Q: The target is an XRE family transcriptional regulator from Enterobacteriaceae: MTGWELRIWRKSMLWSREKAAREFGVTQRTWHAWENAVQVDVTVWRTTQALSVRDLLPHMQGMRKADIIRRLENELGETAEDV

The starting nanobody is: QVQLQESGGGLVQPGSSLRLSCAASGFTFSNYKMHWVRQAPGKGPEWVSIIDGGGSRTNYATSVKGRFSISRDNPSKTLYLQMNSLRPEDSAVYYCARGNFFIILGFLRNGSSEYRGQGTQVTVSS

Predicted starting complex, target first:
Amino acid sequence: MTGWELRIWRKSMLWSREKAAREFGVTQRTWHAWENAVQVDVTVWRTTQALSVRDLLPHMQGMRKADIIRRLENELGETAEDV
Amino acid sequence: QVQLQESGGGLVQPGSSLRLSCAASGFTFSNYKMHWVRQAPGKGPEWVSIIDGGGSRTNYATSVKGRFSISRDNPSKTLYLQMNSLRPEDSAVYYCARGNFFIILGFLRNGSSEYRGQGTQVTVSS
């Protein structure tokens, strides 16, 4: 995961940099550095996956079981760049 | 079957405005965050904007913030992108997309077409 992709992820969560830093337990300065990095650590990538699944939870009530499973597979999927 | 159809593109001069529409069907529209993504000729796709299911929360790429406005009308299952102060660098095919970030990431990295429309061409030229 690149820092630029992390920035798009944060924006897609509808989060400020302050909110994102708080959720990851880091300073805003550290978060800013991550968004400008060529690559972020794999632990940052896995945390984005977990927080994305958490963000999905309130919406699962209106989803079919098959759609929930498909959505979770998409949220928790890996690419060669991220392992 | 999920279907998305973009419209409202065209050829305009710099400084002009356009309003793009995306007609959605085959899913509960109000349950999903919606995105706009664009792709210029010979370039990789660029994420543009997101709106939440209720329509009250939005975010934008830095390159368009302050000029573009995303909105939705849930009763008519329609997503909009109001584009003001258009520049030549805004020229692209614009796609609406349903999904989470990781579906959008598939489009951004690999050109994946899952849960997006066919696109509408915007050309800004003097």

A: All structures and binding effects here are computed estimates that only experiments could confirm.

Q: With each chain numbered sequentially, what happens when the binder has valine in place of Arg57 and glutamine in place of Asn100?

A: The calculation disfavors this candidate, so the starting design remains the parent, the best so far. Val57 still rests against target Leu14 but loses the hydrogen bond to its backbone. Gln100 trades a hydrogen bond with target Glu75 for packing against Arg71. Either loss could matter.

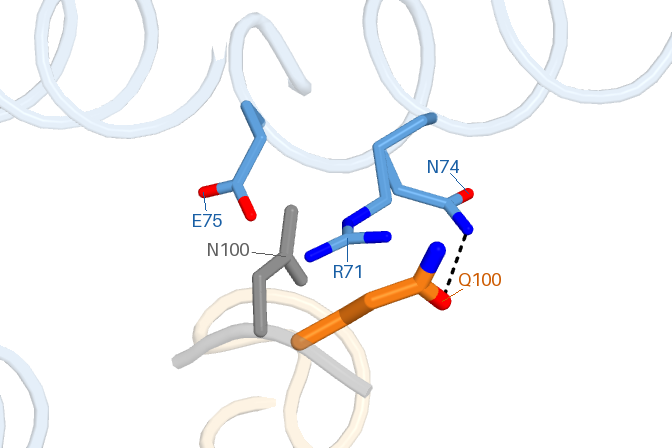
Glutamine (orange) in place of Asn100 (gray), with target Arg71, Asn74 and Glu75 (blue). Throughout, dashed lines are the polar contacts of just the one model drawn; only those that persist from model to model count as bonds in the text.

Q: What about tyrosine in place of Phe101 and threonine in place of Ile103, both in CDR3?

A: They are predicted to be harmful and are dropped. Tyr101 keeps contact with target Met1 and Trp9 but loses Glu5 and Ile8, while Thr103 only grazes target Asn74, where isoleucine packs. More polar side chains may fit this surface less well.

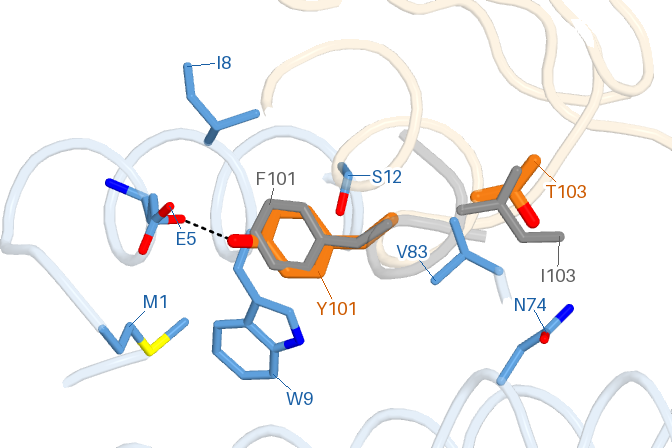
Tyrosine in place of Phe101 and threonine in place of Ile103, with target Ile8, Trp9 and Asn74.

Q: And methionine in place of both Asp52 and Phe101?

A: This candidate is far less likely to bind, by the model, and has no reliable placement. In the parent, CDR2's Asp52 hardly reaches target Leu14, whereas Phe101 lies against target Met1, Glu5, Ile8 and Trp9. Losing that ring is a plausible but unproven cause.

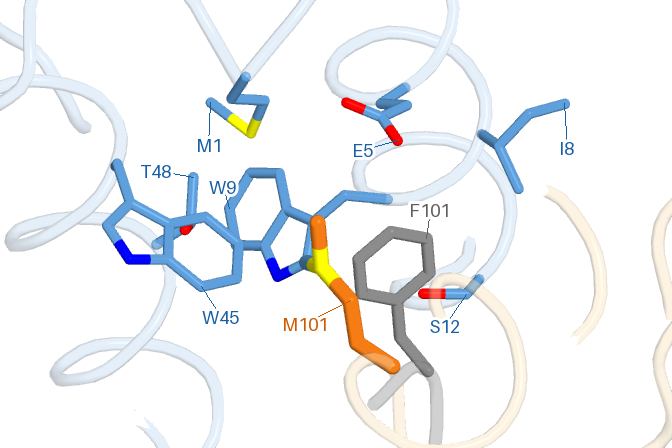
Methionine in place of Phe101, with target Met1, Ile8 and Trp9.

Q: How do arginine in place of Gly106 and histidine in place of Asn110 fare?

A: The calculation favors them, and both enter the parent. Neither original CDR3 residue makes a lasting contact. Arg106 only brushes target Asn74, and His110 target Glu81, so contacts explain little. Added positive charge might suit the target's acidic tail.

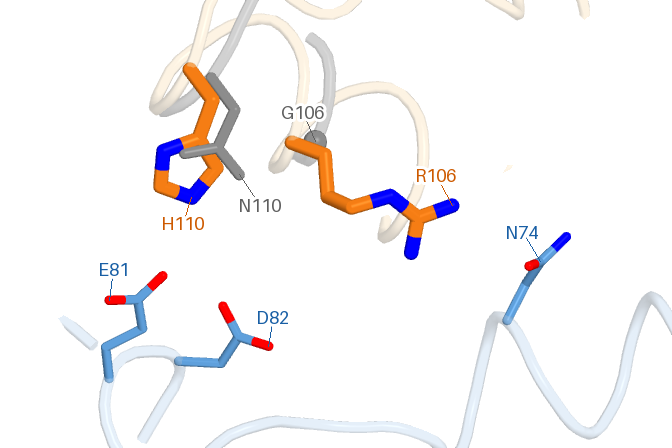
Arginine in place of Gly106 and histidine in place of Asn110, with target Asn74, Glu81 and Asp82.

Q: In CDR2, what about methionine in place of Ile50 and tyrosine in place of Arg57?

A: The pair is predicted to be very damaging and is discarded. The parent's Ile50 sits against target Ser12, and its Arg57 holds target Leu14. The candidate yields no dependable pose, leaving the cause unclear.

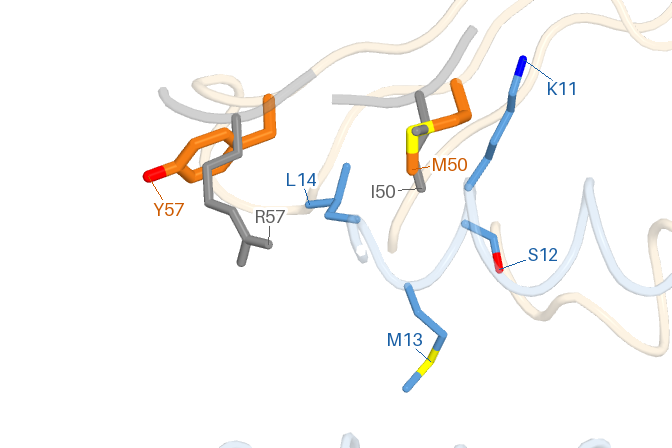
Methionine in place of Ile50 and tyrosine in place of Arg57, with target Ser12 and Leu14.

Q: And tryptophan in place of Thr58?

A: It is predicted to be harmless but no improvement, so the parent stands. Both side chains merely skim target Leu14, suggesting that extra bulk here finds little to grip.

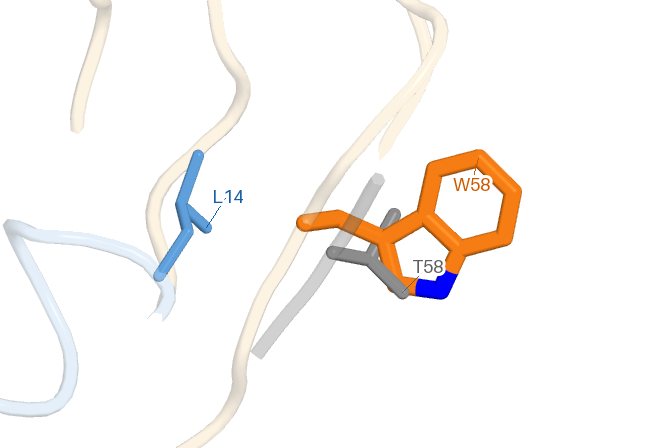
Tryptophan in place of Thr58, with target Leu14.

Q: What does serine in place of Tyr32 do in CDR1?

A: This substitution is predicted to be advantageous and is kept. Either residue makes only a glancing contact with target Arg71. Elsewhere, binder Phe102 gains packing against target Glu78 while binder Ile103 loses it against Asn74, which does not clearly explain the gain.

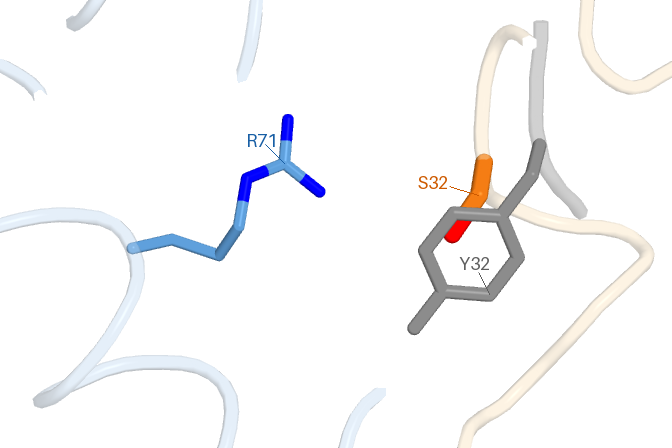
Serine in place of Tyr32, with target Arg71.

Q: What about arginine in place of Gly26 and isoleucine in place of Phe102?

A: The calculation shows no real preference, and the parent stays. Position 26 has no stable contact either way. Phe102 meets target Asn74 and Glu78, whereas Ile102 meets Trp45, Asn74 and Asp82, so an aromatic ring seems optional here.

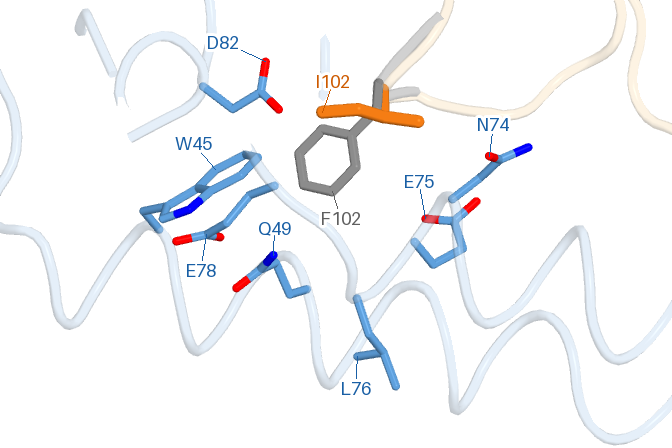
Isoleucine in place of Phe102, with target Trp45, Asn74, Glu78 and Asp82.

Q: And aspartate in place of Gly26 with glutamine in place of Arg57?

A: The pair is predicted to be tolerated, without benefit, and is not kept. Asp26 finds no steady partner. Gln57 lies against target Leu14 as Arg57 does in this parent, suggesting that this contact needs no positive charge.

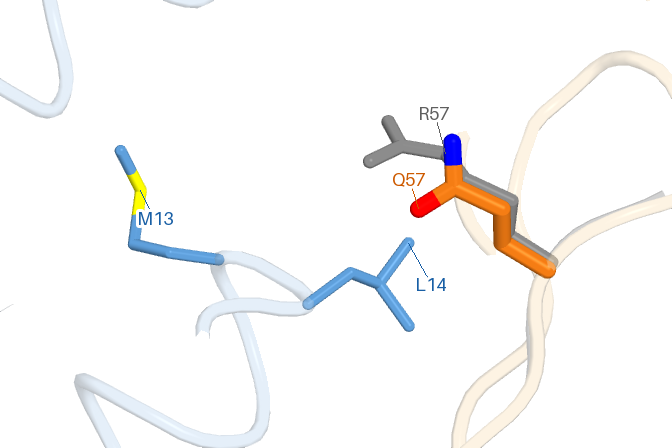
Glutamine in place of Arg57, with target Met13 and Leu14.

Q: How does leucine in place of Asn31 fare?

A: By the model, it makes binding less likely, so Asn31 stays. The asparagine rests on target His59 and hydrogen-bonds to the backbones of His59 and Gly62. Leucine's side chain cannot form those bonds and only packs against Gly62, perhaps a poor trade in this parent.

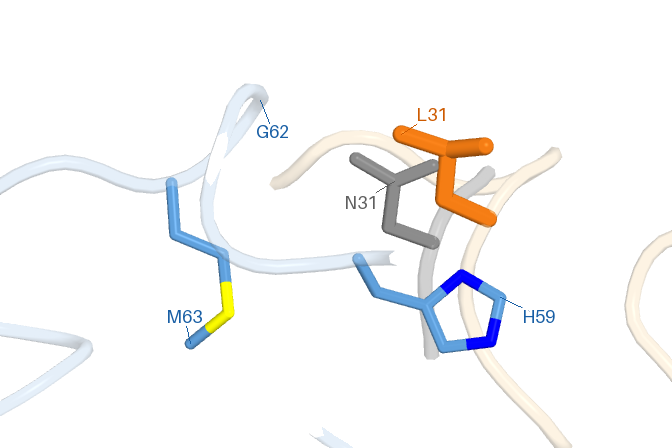
Leucine in place of Asn31, with target His59, Gly62 and Met63.

Q: What about methionine in place of Phe27 and valine in place of Lys33?

A: This CDR1 pair is disfavored by the calculation and dropped. Position 27 gives up only a faint contact with target Asp67. Val33 loses both lysine's salt bridge with target Asp55 and its hydrogen bond to the Ser12 backbone, probably the larger cost.

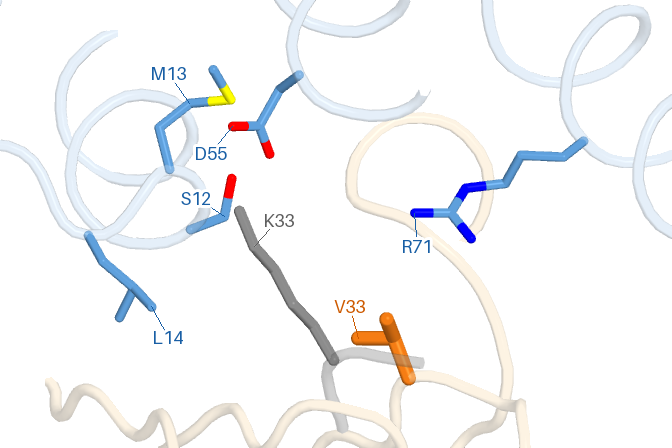
Valine in place of Lys33, with target Ser12 and Asp55.

Q: And valine in place of Ile50 with leucine in place of Phe102?

A: Together they are predicted to be helpful, and this candidate becomes the parent. Val50 preserves the packing against target Ser12 and Leu14. Leu102 keeps target Asn74 and exchanges Glu78 for Trp45, Gly77 and Asp82. Leucine may fit more closely, though neither substitution is assessed alone.

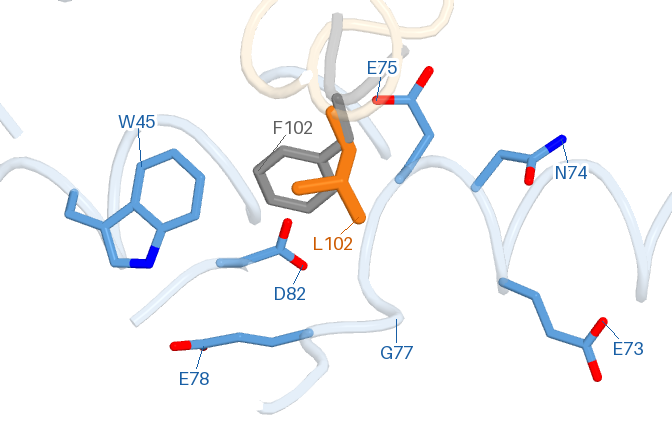
Leucine in place of Phe102, with target Trp45, Asn74, Gly77 and Asp82.

Q: What follows from isoleucine in place of Lys33 and threonine in place of Ile104?

A: The calculation strongly disfavors them, and the parent stands. No trustworthy bound arrangement emerges. Ile104 scarcely meets target Ile8 in the parent, so suspicion falls on removing Lys33's bonds to target Ser12 and Asp55.

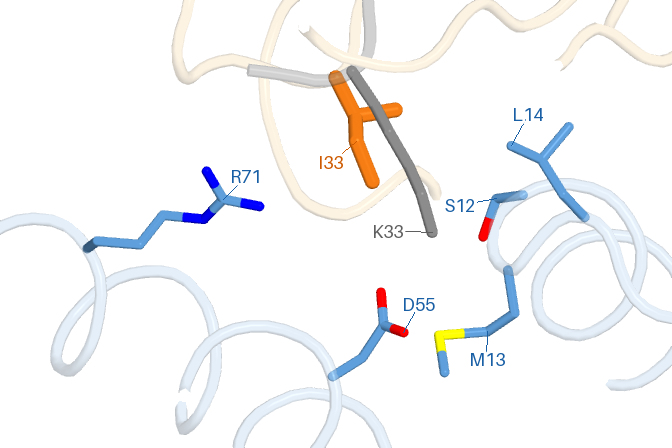
Isoleucine in place of Lys33, with target Ser12 and Asp55.

Q: How about leucine in place of Asn100 and tryptophan in place of Phe101?

A: Binding is about equally likely, by the model, so neither is kept. Leu100 packs against target Arg71, Asn74 and Glu75 but lacks asparagine's hydrogen bond to Glu75. Trp101's backbone supplies one instead, while the residue keeps target Ile8 and Trp9, gains Glu5 and loses Met1 and Trp45. These changes may cancel out.

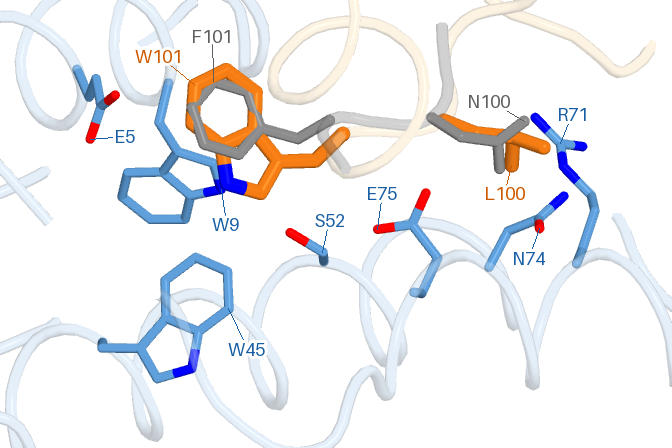
Leucine in place of Asn100 and tryptophan in place of Phe101, with target Trp9, Arg71 and Glu75.

Q: And leucine in place of Asn31 with glycine in place of Asn100?

A: The combination is predicted to be advantageous and joins the parent. Here Asn31 only packs against target His59, whereas Leu31 covers His59, Gly62 and Met63. Gly100 gives up packing with target Asn74 and the bond to Glu75, but binder Gly26 and Thr28 gain hydrogen bonds to target Arg70 and Asp67, respectively. Since Leu31 alone is disfavored in an earlier parent, its effect may depend on glycine or the intervening substitutions.

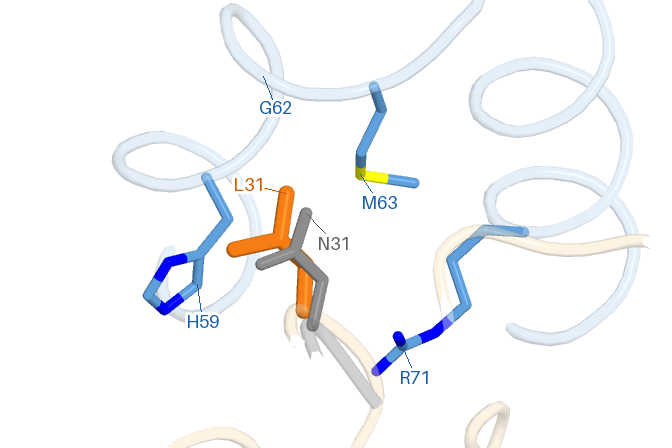
Leucine in place of Asn31, with target His59, Gly62, Met63 and Arg71.

Q: What about glutamine in place of Lys33 and lysine in place of Gly100?

A: They are predicted to be very harmful and are discarded. Gln33 keeps the bond to target Ser12 but loses the salt bridge with Asp55. Lys100 takes over that bridge, where glycine has only faint contacts, yet the binder shifts and its Gly26 and Thr28 lose their hydrogen bonds. Which position supplies the charge seems to matter.

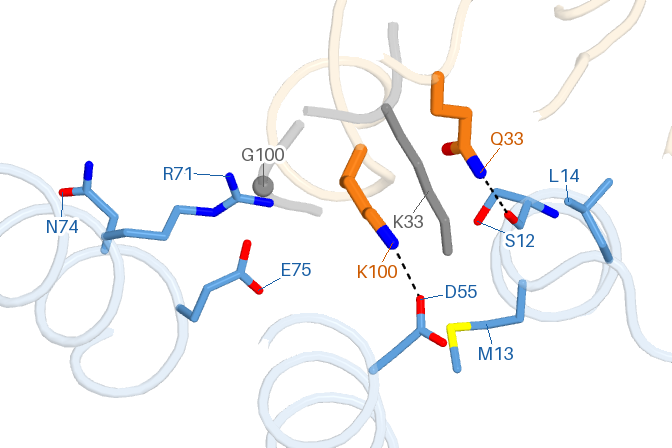
Glutamine in place of Lys33 and lysine in place of Gly100, with target Ser12 and Asp55.

Q: Which design comes out best overall?

A: The one carrying Leu31, Ser32, Val50, Gly100, Leu102, Arg106 and His110 is far more likely to bind than the start, by the model, and its interface is confidently predicted: QVQLQESGGGLVQPGSSLRLSCAASGFTFSLSKMHWVRQAPGKGPEWVSVIDGGGSRTNYATSVKGRFSISRDNPSKTLYLQMNSLRPEDSAVYYCARGGFLIILRFLRHGSSEYRGQGTQVTVSS

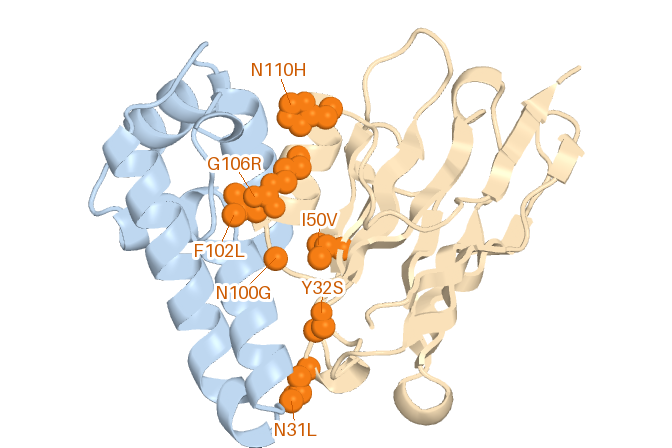
The final complex, with the target pale blue, the binder pale orange and the changed side chains as orange spheres.

Q: What does this target want from a binder?

A: The predictions favor lysine at binder position 33, linking target Asp55 and the Ser12 backbone. In CDR3, they favor a hydrophobic aromatic at 101 against target Ile8 and Trp9, and a nonpolar residue such as leucine at 102 against target Trp45 and Asn74. Binder Arg106 and Arg109 add salt bridges to target Asp82 and Glu5, respectively.

They also favor a compact, branched side chain at 50 against target Ser12 and Leu14, with arginine or glutamine at 57. The binder's unchanged Trp47, Asn59 and Tyr60 hold target Lys11. Leucine at 31 is favored only in the candidate that also has Gly100.

The predictions argue against replacing Lys33 or moving its charge to 100, making 101 and 103 more polar together, removing the ring at 101, and combining Met50 with Tyr57. Each warning comes from paired substitutions, so individual blame remains an inference.